Tuning a minibinder against a GNAT acetyltransferase

A glutamate juts from a helix of this target, a GNAT family acetyltransferase from Bacilli, with more acidic residues nearby and a patch of alanines, proline and isoleucine back along the chain. Facing it is a helical minibinder of 89 residues. Every structure and binding verdict here comes from computation, with no experiment behind it.

Target sequence: MSNYTIIDLNQQPHLIPSAAQWFSQKWQIPAEAYQASMQEMLTSENHVPHWWVCLNKQQDIVAGVGVIDNDFHNRADLTPNLCALYVEPTFRHQGLAGILLTTVGDFLANSGFKKLYLLTDHTTFYERYDWEFLTMVTTEEQSCARIYQKQLRQ

Starting binder: SEILSEKEAKEKIEKVKELAKEISKIYKEIMKKKNKSIKKIARYFYKRVERYAKEALENPKDKKAVMRALIVMKRVLKVLKALLKMKNN

The predicted pose of the binder on its target:
């Protein structure tokens, strides 16, 4: 009896305009950037980029996540990258982040990927979801950030 | 079917070059901004243009490579125009 539905935007492309606006509002990046990445998803041969949203029973977007080839860091070999994970504050602490992380991992494993990476300022959050710290990297703006990795099931 | 004629390839590569000029012009303007986040996003999309444009220029009769470059470049042009309009915060 789930109160939430995970939407693969490649399966429901009519949701792309509203999803792009939602991510834009959460991350303060122009909706055109999310739209362009989601449109590239529709023709991708290797399943990257890829985007998901979570809908509640009222059909509102309450969470989302993406996968891109590089989340703005200097280690091009550490690909693909999970990015833009966000859960609306009133819907937090209900396991939605964990469900999205599992959904992404299973999708990429089924698509033939061995590893998934993410760039974060968090120190412990992703360790609770079986991610492990890999290294520090330098972003293109000369700041340091953490890369976490997850081994994907085969 | 998946090979462009010499005339078609020349025409479409001209368009790739025209788009590259326009994209480069707008990219240069964005790189003058102080906002690091805007420049970072622009650099991400500019690298995608470079990859697909290079593929098309190296394979000018490959219809798939050339058409993909044109589609991606038109989308990125739209993104860069949106970034250019953002406030320099």
């Amino acid at each position: 009896m789930s109160n939430y539905t995970i939407i693969d935007l490649n399966q429901q492309p009519h949701l792309i305009p509203s999803a792009a606006q939602w991510f834009s509002q959460k991350w303060q990046i122009p909706a055109e950037a999310y739209q362009a990445s989601m449109q590239e998803m529709l023709t991708s041969e290797n399943h990257v980029p890829h985007w998901w949203v979570c809908l509640n029973k009222q059909q509102d977007i309450v969470a989302g996540v993406g996968v891109i080839d590089n989340d703005f860091h200097n280690r091009a070999d550490l690909t693909p990258n999970l990015c833009a994970l966000y859960v609306e504050p009133t819907f937090r602490h209900q396991g939605l982040a964990g469900i999205l992380l599992t959904t992404v991992g299973d999708f990429l494993a089924n698509s033939g990927f061995k590893k998934l990476y993410l760039l974060t300022d968090h120190t412990t959050f992703y360790e609770r979801y079986d991610w492990e710290f890999l290294t520090m990297v330098t972003t293109e703006e000369q700041s340091c950030a953490r890369i976490y990795q997850k081994q994907l099931r085969q | 079917s998946e090979i462009l004629s010499e005339k078609e390839a020349k025409e479409k590569i001209e368009k790739v070059k025209e788009l590259a000029k326009e994209i480069s012009k707008i990219y240069k303007e964005i790189m003058k901004k102080k906002n690091k986040s805007i420049k970072k996003i622009a650099r991400y999309f500019y690298k995608r243009v470079e990859r697909y444009a290079k593929e098309a220029l190296e394979n000018p009769k490959d219809k798939k490579a050339v058409m993909r470059a044109l589609i991606v470049m038109k989308r990125v042009l739209k993104v860069l125009k949106a970034l250019l309009k953002m406030k320099n915060n």

That glutamate is the target's E40. From the binder's second helix, R48 forms salt bridges with it and with target D69, while Y52 gives it a hydrogen bond. On the same binder helix, F45 lies against target A33 and A36, and Y44 against target F72. The binder's third helix runs from a pairing of charges at target E45 to nonpolar contacts around target P30.

Each variant is compared with the incumbent, the best design so far, beginning with the starting binder. All mutations are in the binder.

What does V79->F do in the third helix? Prediction: affinity falls sharply. The valine rests against target E32 and A33, and with phenylalanine in its place the binder has no reliable modelled position. The ring probably needs more room than the two helices leave between them.

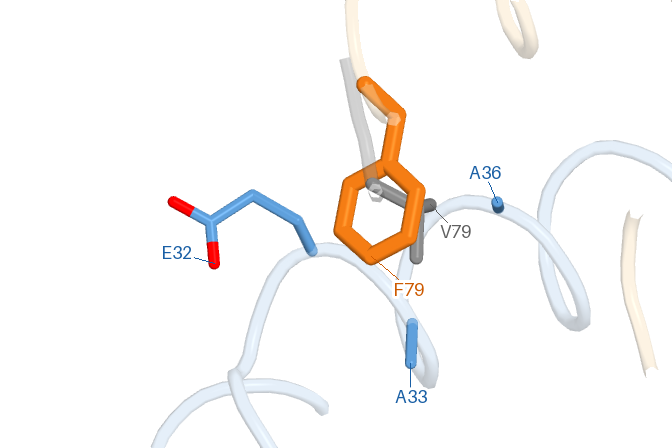
V79->F beside target E32, A33 and A36, with the old side chain in gray, the new one in orange and target residues in blue. These views use one predicted model apiece and draw its polar contacts as dashes; the discussion ignores those that don't recur across predictions.

How does V79->Y fare? Prediction: it is far inferior by the score. Valine's fit against target E32 and A33 again gives way to an uncertain arrangement of the two proteins. Tyrosine adds a hydroxyl that could form hydrogen bonds, but that apparently cannot pay for the bulk of its ring.

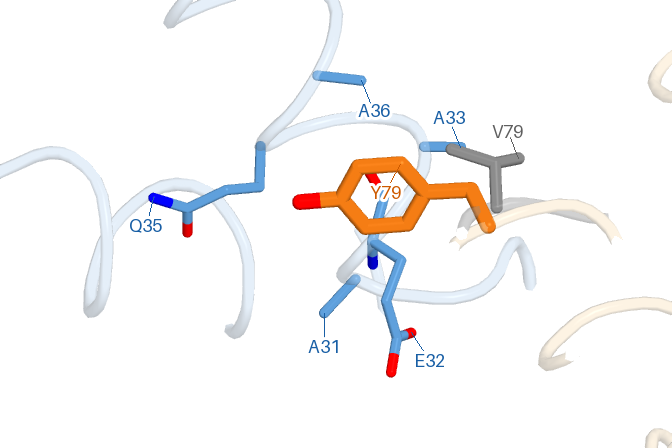
V79->Y laid onto the earlier design's pose, near target A31, E32, A33, Q35 and A36.

What comes of V76->I, about a turn back along that helix? Prediction: it outperforms the starting binder in silico and becomes the incumbent. Neither valine nor isoleucine keeps in touch with the target, so the contacts do not explain the gain. The extra carbon may improve packing within the binder itself.

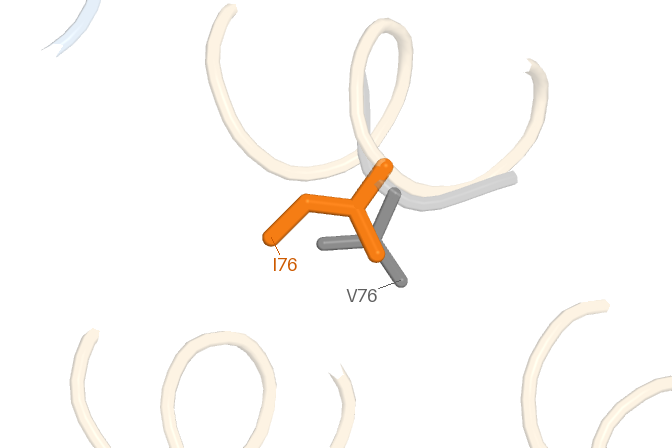
V76->I, with no target residue close enough to be drawn.

What happens with F45->K in the second helix? Prediction: the mutation is expected to hurt badly. Phenylalanine covers target A33, whereas the lysine variant cannot be placed with confidence. An alanine offers nothing to neutralize a charge, so lysine would likely give up water there for little return.

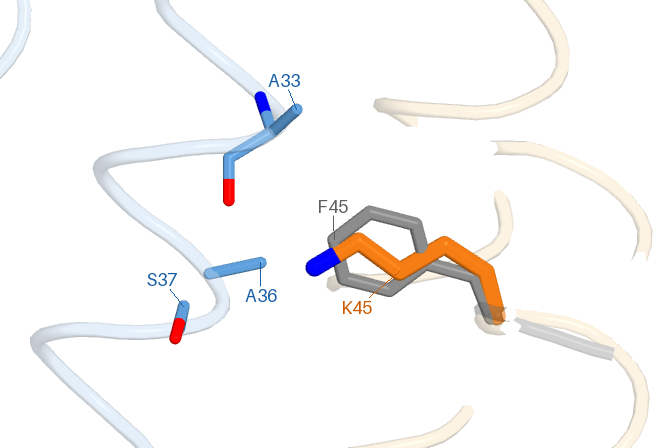
F45->K laid onto the earlier design's pose, near target A33, A36 and S37.

How does R48->K, one positive residue for another, compare? Prediction: it underperforms the incumbent in silico. Arginine pairs with both target E40 and D69, but lysine holds only E40. Other links go too: binder Y44 leaves target I68, binder R51 loses its salt bridge to D69, and binder Y52 its hydrogen bond to E40. Arginine's broad, forked tip seems to organize this region in a way that lysine's single amine cannot.

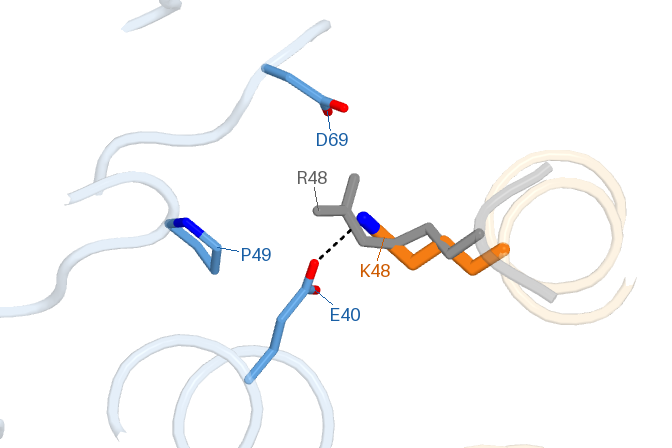
R48->K with target E40, P49 and D69.

What if R48->E reverses the charge? Prediction: the complex is strongly destabilized. Where arginine bridges target E40 and D69, the variant puts another carboxylate, and no dependable complex emerges. Repulsion among the acids is the likely reason.

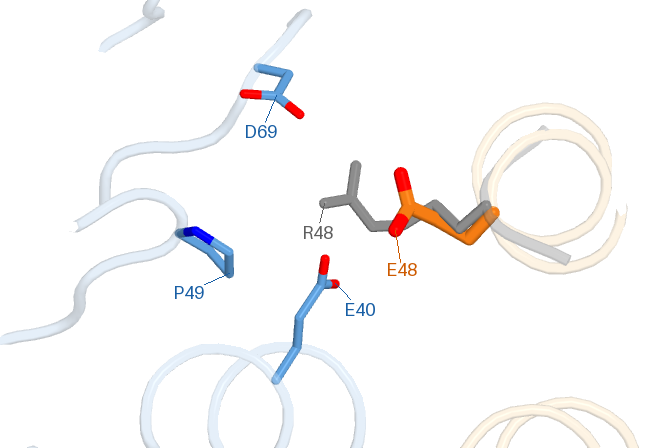
R48->E with target E40, P49 and D69.

And if R48->G removes the side chain? Prediction: the variant is far inferior by the score. Glycine has nothing with which to reach target E40 or D69, and the binder's placement becomes uncertain. Glycine also tends to loosen helices, which may compound the loss of the salt bridges.

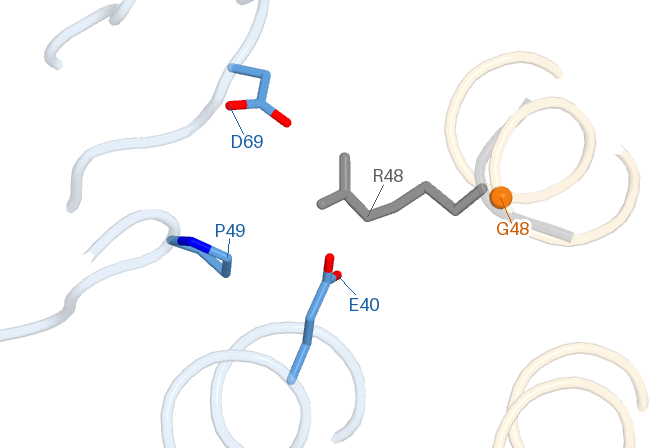
R48->G with target E40, P49 and D69.

Where does R48->L land? Prediction: computed affinity falls, though less steeply than with glutamate or glycine. Leucine gives up the bridges to target E40 and D69 and finds no lasting contact of its own. It plausibly limits the damage by supporting the helix and adding no repelling charge. None of these replacements matches arginine.

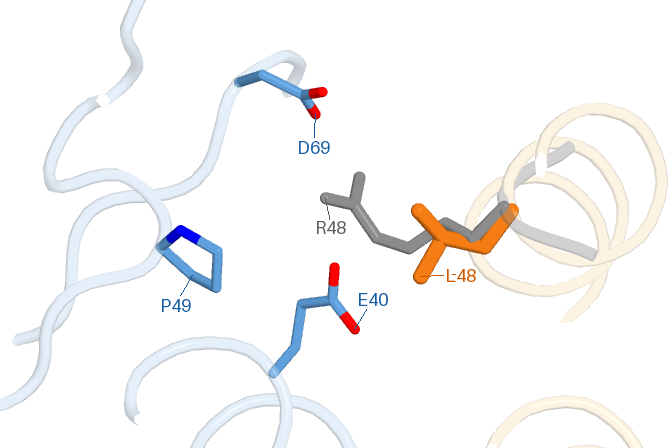
R48->L with target E40, P49 and D69.

Back in the third helix, what is the effect of V79->E? Prediction: it is expected to hurt severely. Valine's packing on target E32 and A33 is traded for an acid beside an acid, and the model settles on no convincing pose. Taken with the aromatic variants, this suggests a spot suited to something both compact and nonpolar.

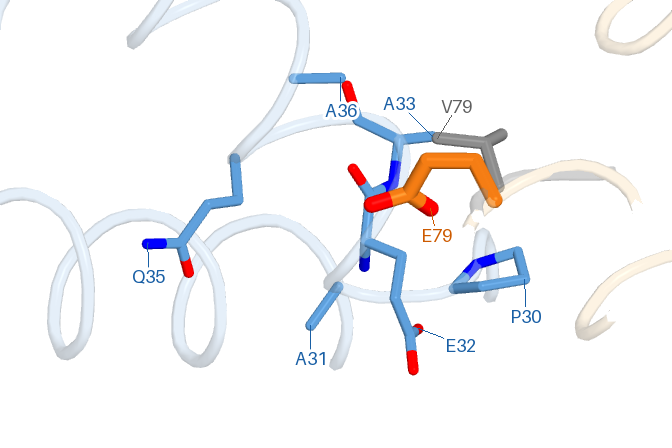
V79->E laid onto the earlier design's pose, near target P30, A31, E32, A33, Q35 and A36.

What about K78->Y, next door? Prediction: it is inferior to the incumbent by the score. Both side chains only graze target E32. Elsewhere, binder R68 comes to rest on target T43 while binder Y44 parts from target I68. Losing a positive charge near an acidic surface may matter, but the local contacts give no clear explanation.

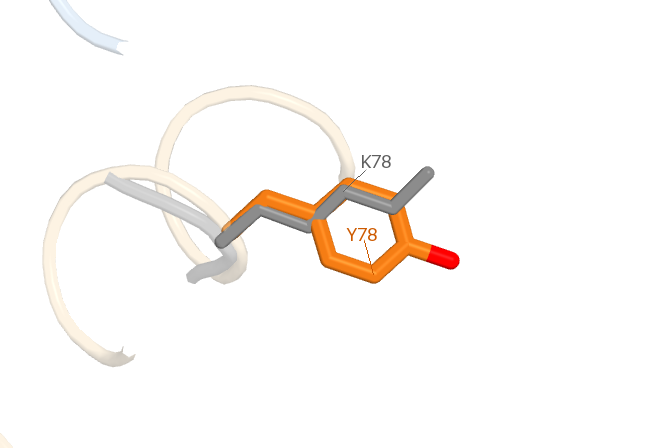
K78->Y, with no target residue near enough to appear.

How does the second helix take R43->Y? Prediction: affinity is essentially unchanged, and the incumbent stays. Arginine's salt bridge to target E140 becomes a glancing touch from tyrosine, and binder K47 loses its bridge to E140 as well. These pairings with a target loop appear to be worth little, as is common for salt bridges exposed to water.

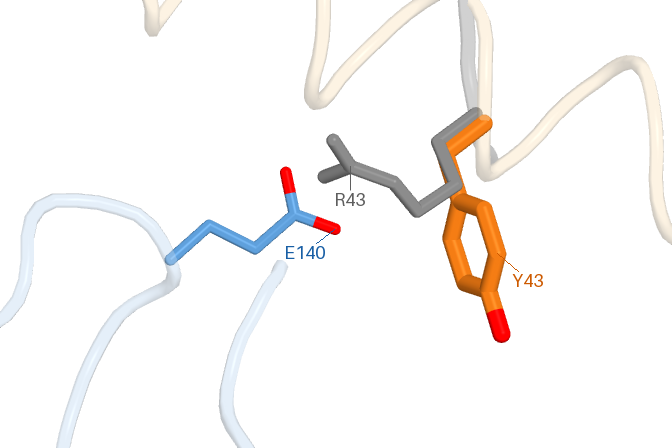
R43->Y with target E140.

What does R51->N do farther along that helix? Prediction: it underperforms in silico. In the incumbent, R51 forms a salt bridge with target D69, while the shorter, neutral asparagine makes no consistent contact. The bridge from binder K47 to target E140 also disappears. Since the previous variant loses that one without evident cost, D69 is the likelier source of the decline.

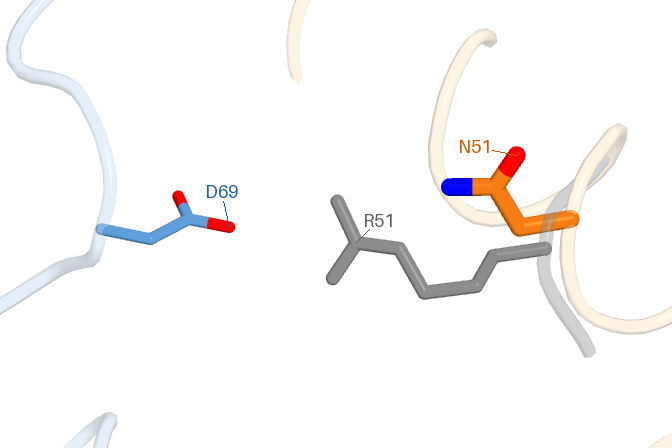
R51->N with target D69.

What follows from L83->Y, near the end of the third helix? Prediction: modelled affinity drops steeply. Leucine sits against target P30, and with tyrosine there the binder has no trustworthy docked position. Aromatic rings often pair well with proline, but this one may be too long and rigid for the space that leucine fills.

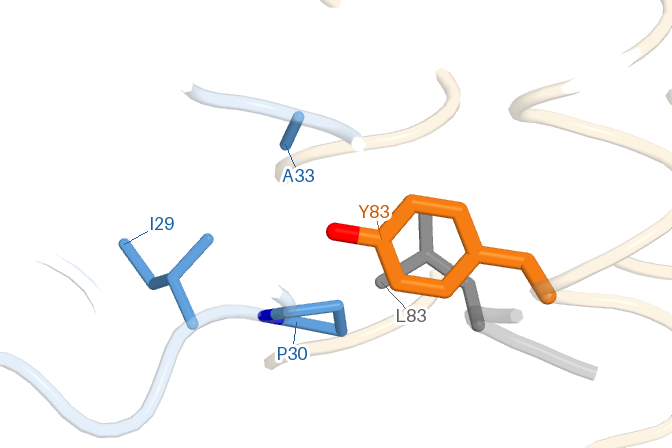
L83->Y with target I29, P30 and A33.

How does F45->L, which keeps the position nonpolar, turn out? Prediction: it greatly destabilizes the modelled complex. Phenylalanine lies on target A33, but the leucine variant yields no well-defined interface. With lysine and leucine both faring poorly, the size and flat face of the ring seem to matter along with its nonpolar character.

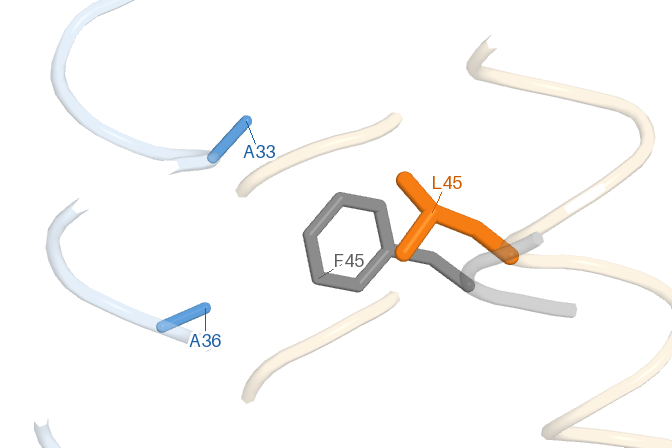
F45->L with target A33 and A36.

What is the result of A82->Y? Prediction: the variant is inferior by the score. Tyrosine touches target P30 and E32, just as alanine does. Binder K40, R68 and V72 gain packing on target E140, T43 and E40, respectively, but binder L83 comes off target P30 and binder Y44 off target I68. The larger side chain may shift the binder, exchanging useful contacts for less useful ones.

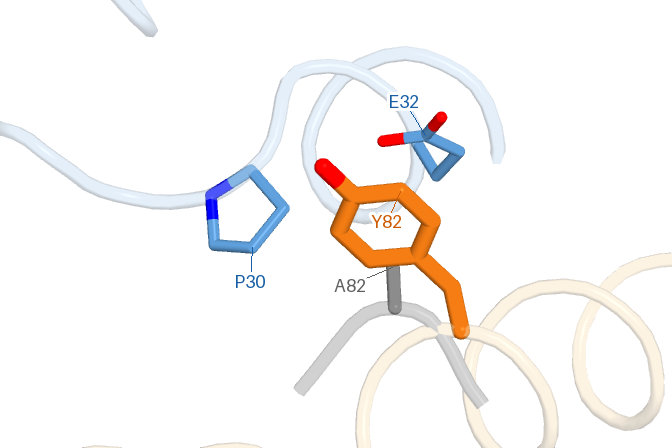
A82->Y with target P30 and E32.

Where does L80->M leave the design? Prediction: computed affinity rises, and this variant, which also carries V76->I, is the new incumbent. Neither leucine nor methionine steadily contacts the target. Farther back on the helix, however, binder R68 now packs against target T43 and hydrogen bonds to its backbone, and binder I71 meets target Q39. Flexible methionine may let the third helix seat itself a little differently.

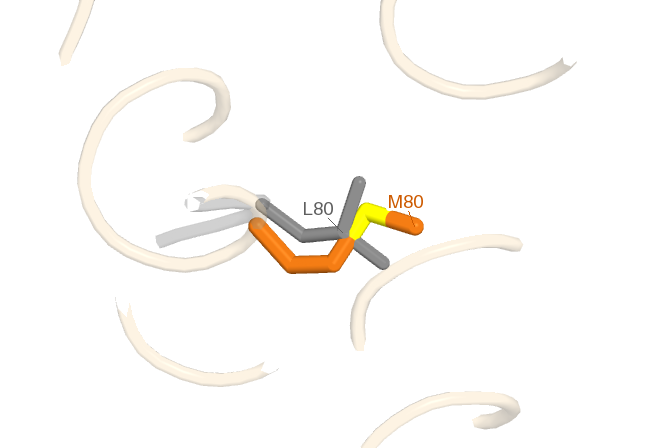
L80->M, with no target residue within drawing range.

What does adding a hydroxyl through F45->Y do? Prediction: the variant underperforms in silico by a wide margin. Phenylalanine spans target A33 and A36 in the incumbent. Tyrosine keeps A33 and hydrogen bonds to its backbone, but loses A36. Binder R48 and Y52 also stop packing on target E40, and binder I71 leaves target Q39. Making room for the hydroxyl probably displaces the ring and its neighbors, at a cost the new bond does not repay.

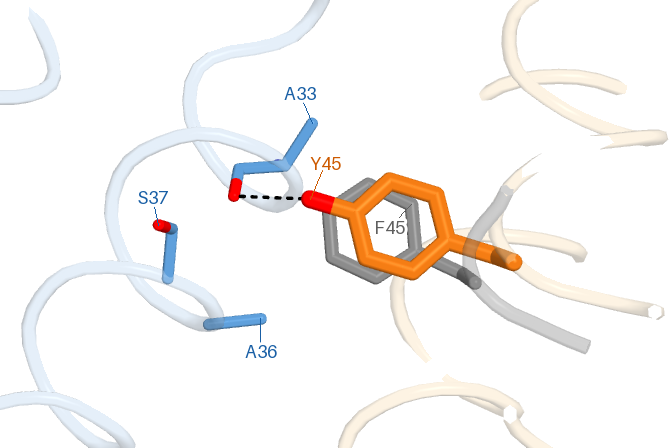
F45->Y with target A33, A36 and S37.

What happens when R75->A shortens a side chain in the third helix? Prediction: the variant is far superior by the score and takes over as incumbent. Arginine lies across target Q35, A36 and Q39, and alanine still reaches A36 and Q39. Binder K40 gains packing on target E140, while binder K47 loses its bridge to E140 and binder I71 its contact with Q39. A plausible reading is that a methyl group fits neatly against the target helix, without the cost of confining a long, charged side chain.

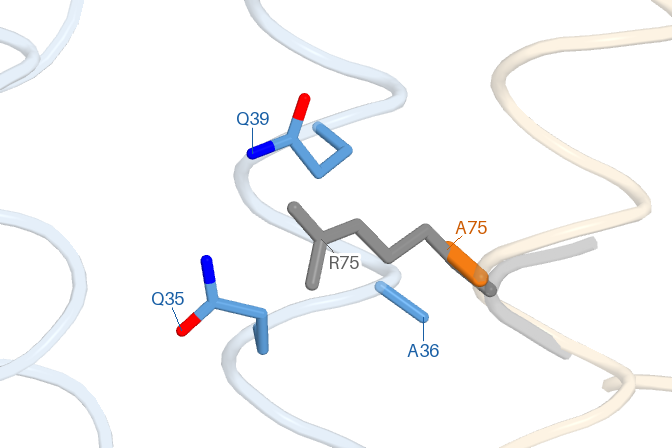
R75->A with target Q35, A36 and Q39.

The best design overall is V76->I + L80->M + R75->A. It is far superior to the starting binder by the score, and its interface is predicted with confidence.

Final binder: SEILSEKEAKEKIEKVKELAKEISKIYKEIMKKKNKSIKKIARYFYKRVERYAKEALENPKDKKAVMRALIVMKAILKVMKALLKMKNN

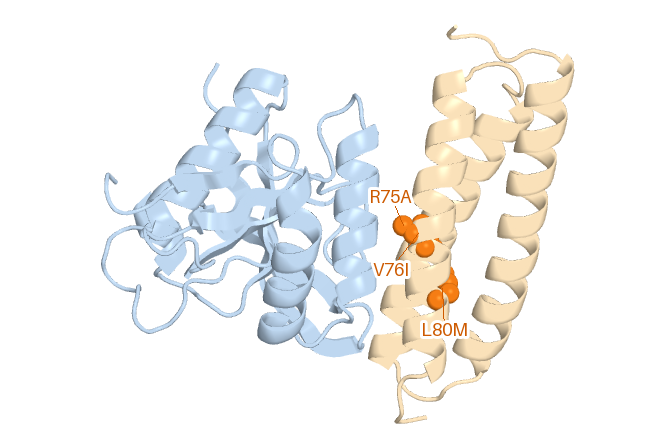
The whole final complex, with the target in pale blue, the binder in pale orange and the side chains changed by V76->I + L80->M + R75->A as orange spheres.

Against the target's stretch from P30 to Q39, the predictions favor nonpolar side chains of closely matched size. On the binder, that means phenylalanine at 45, compact valine at 79, leucine at 83, and alanine at 75 and 82. Aromatic bulk at 79, 82 or 83 is expected to hurt, as is lysine at 45 or glutamate at 79. Even leucine and tyrosine are poor substitutes for F45.

At target E40 and D69, the predictions favor arginine at binder positions 48 and 51, with binder Y52 hydrogen bonding to E40 alongside them. An acid or glycine at 48 is especially worth avoiding. The salt bridges to target E140 look more negotiable, while binder position 78 does better with lysine than with tyrosine. Away from direct contact, the predictions favor isoleucine at 76 and methionine at 80, which may help position the binder helix that faces the target.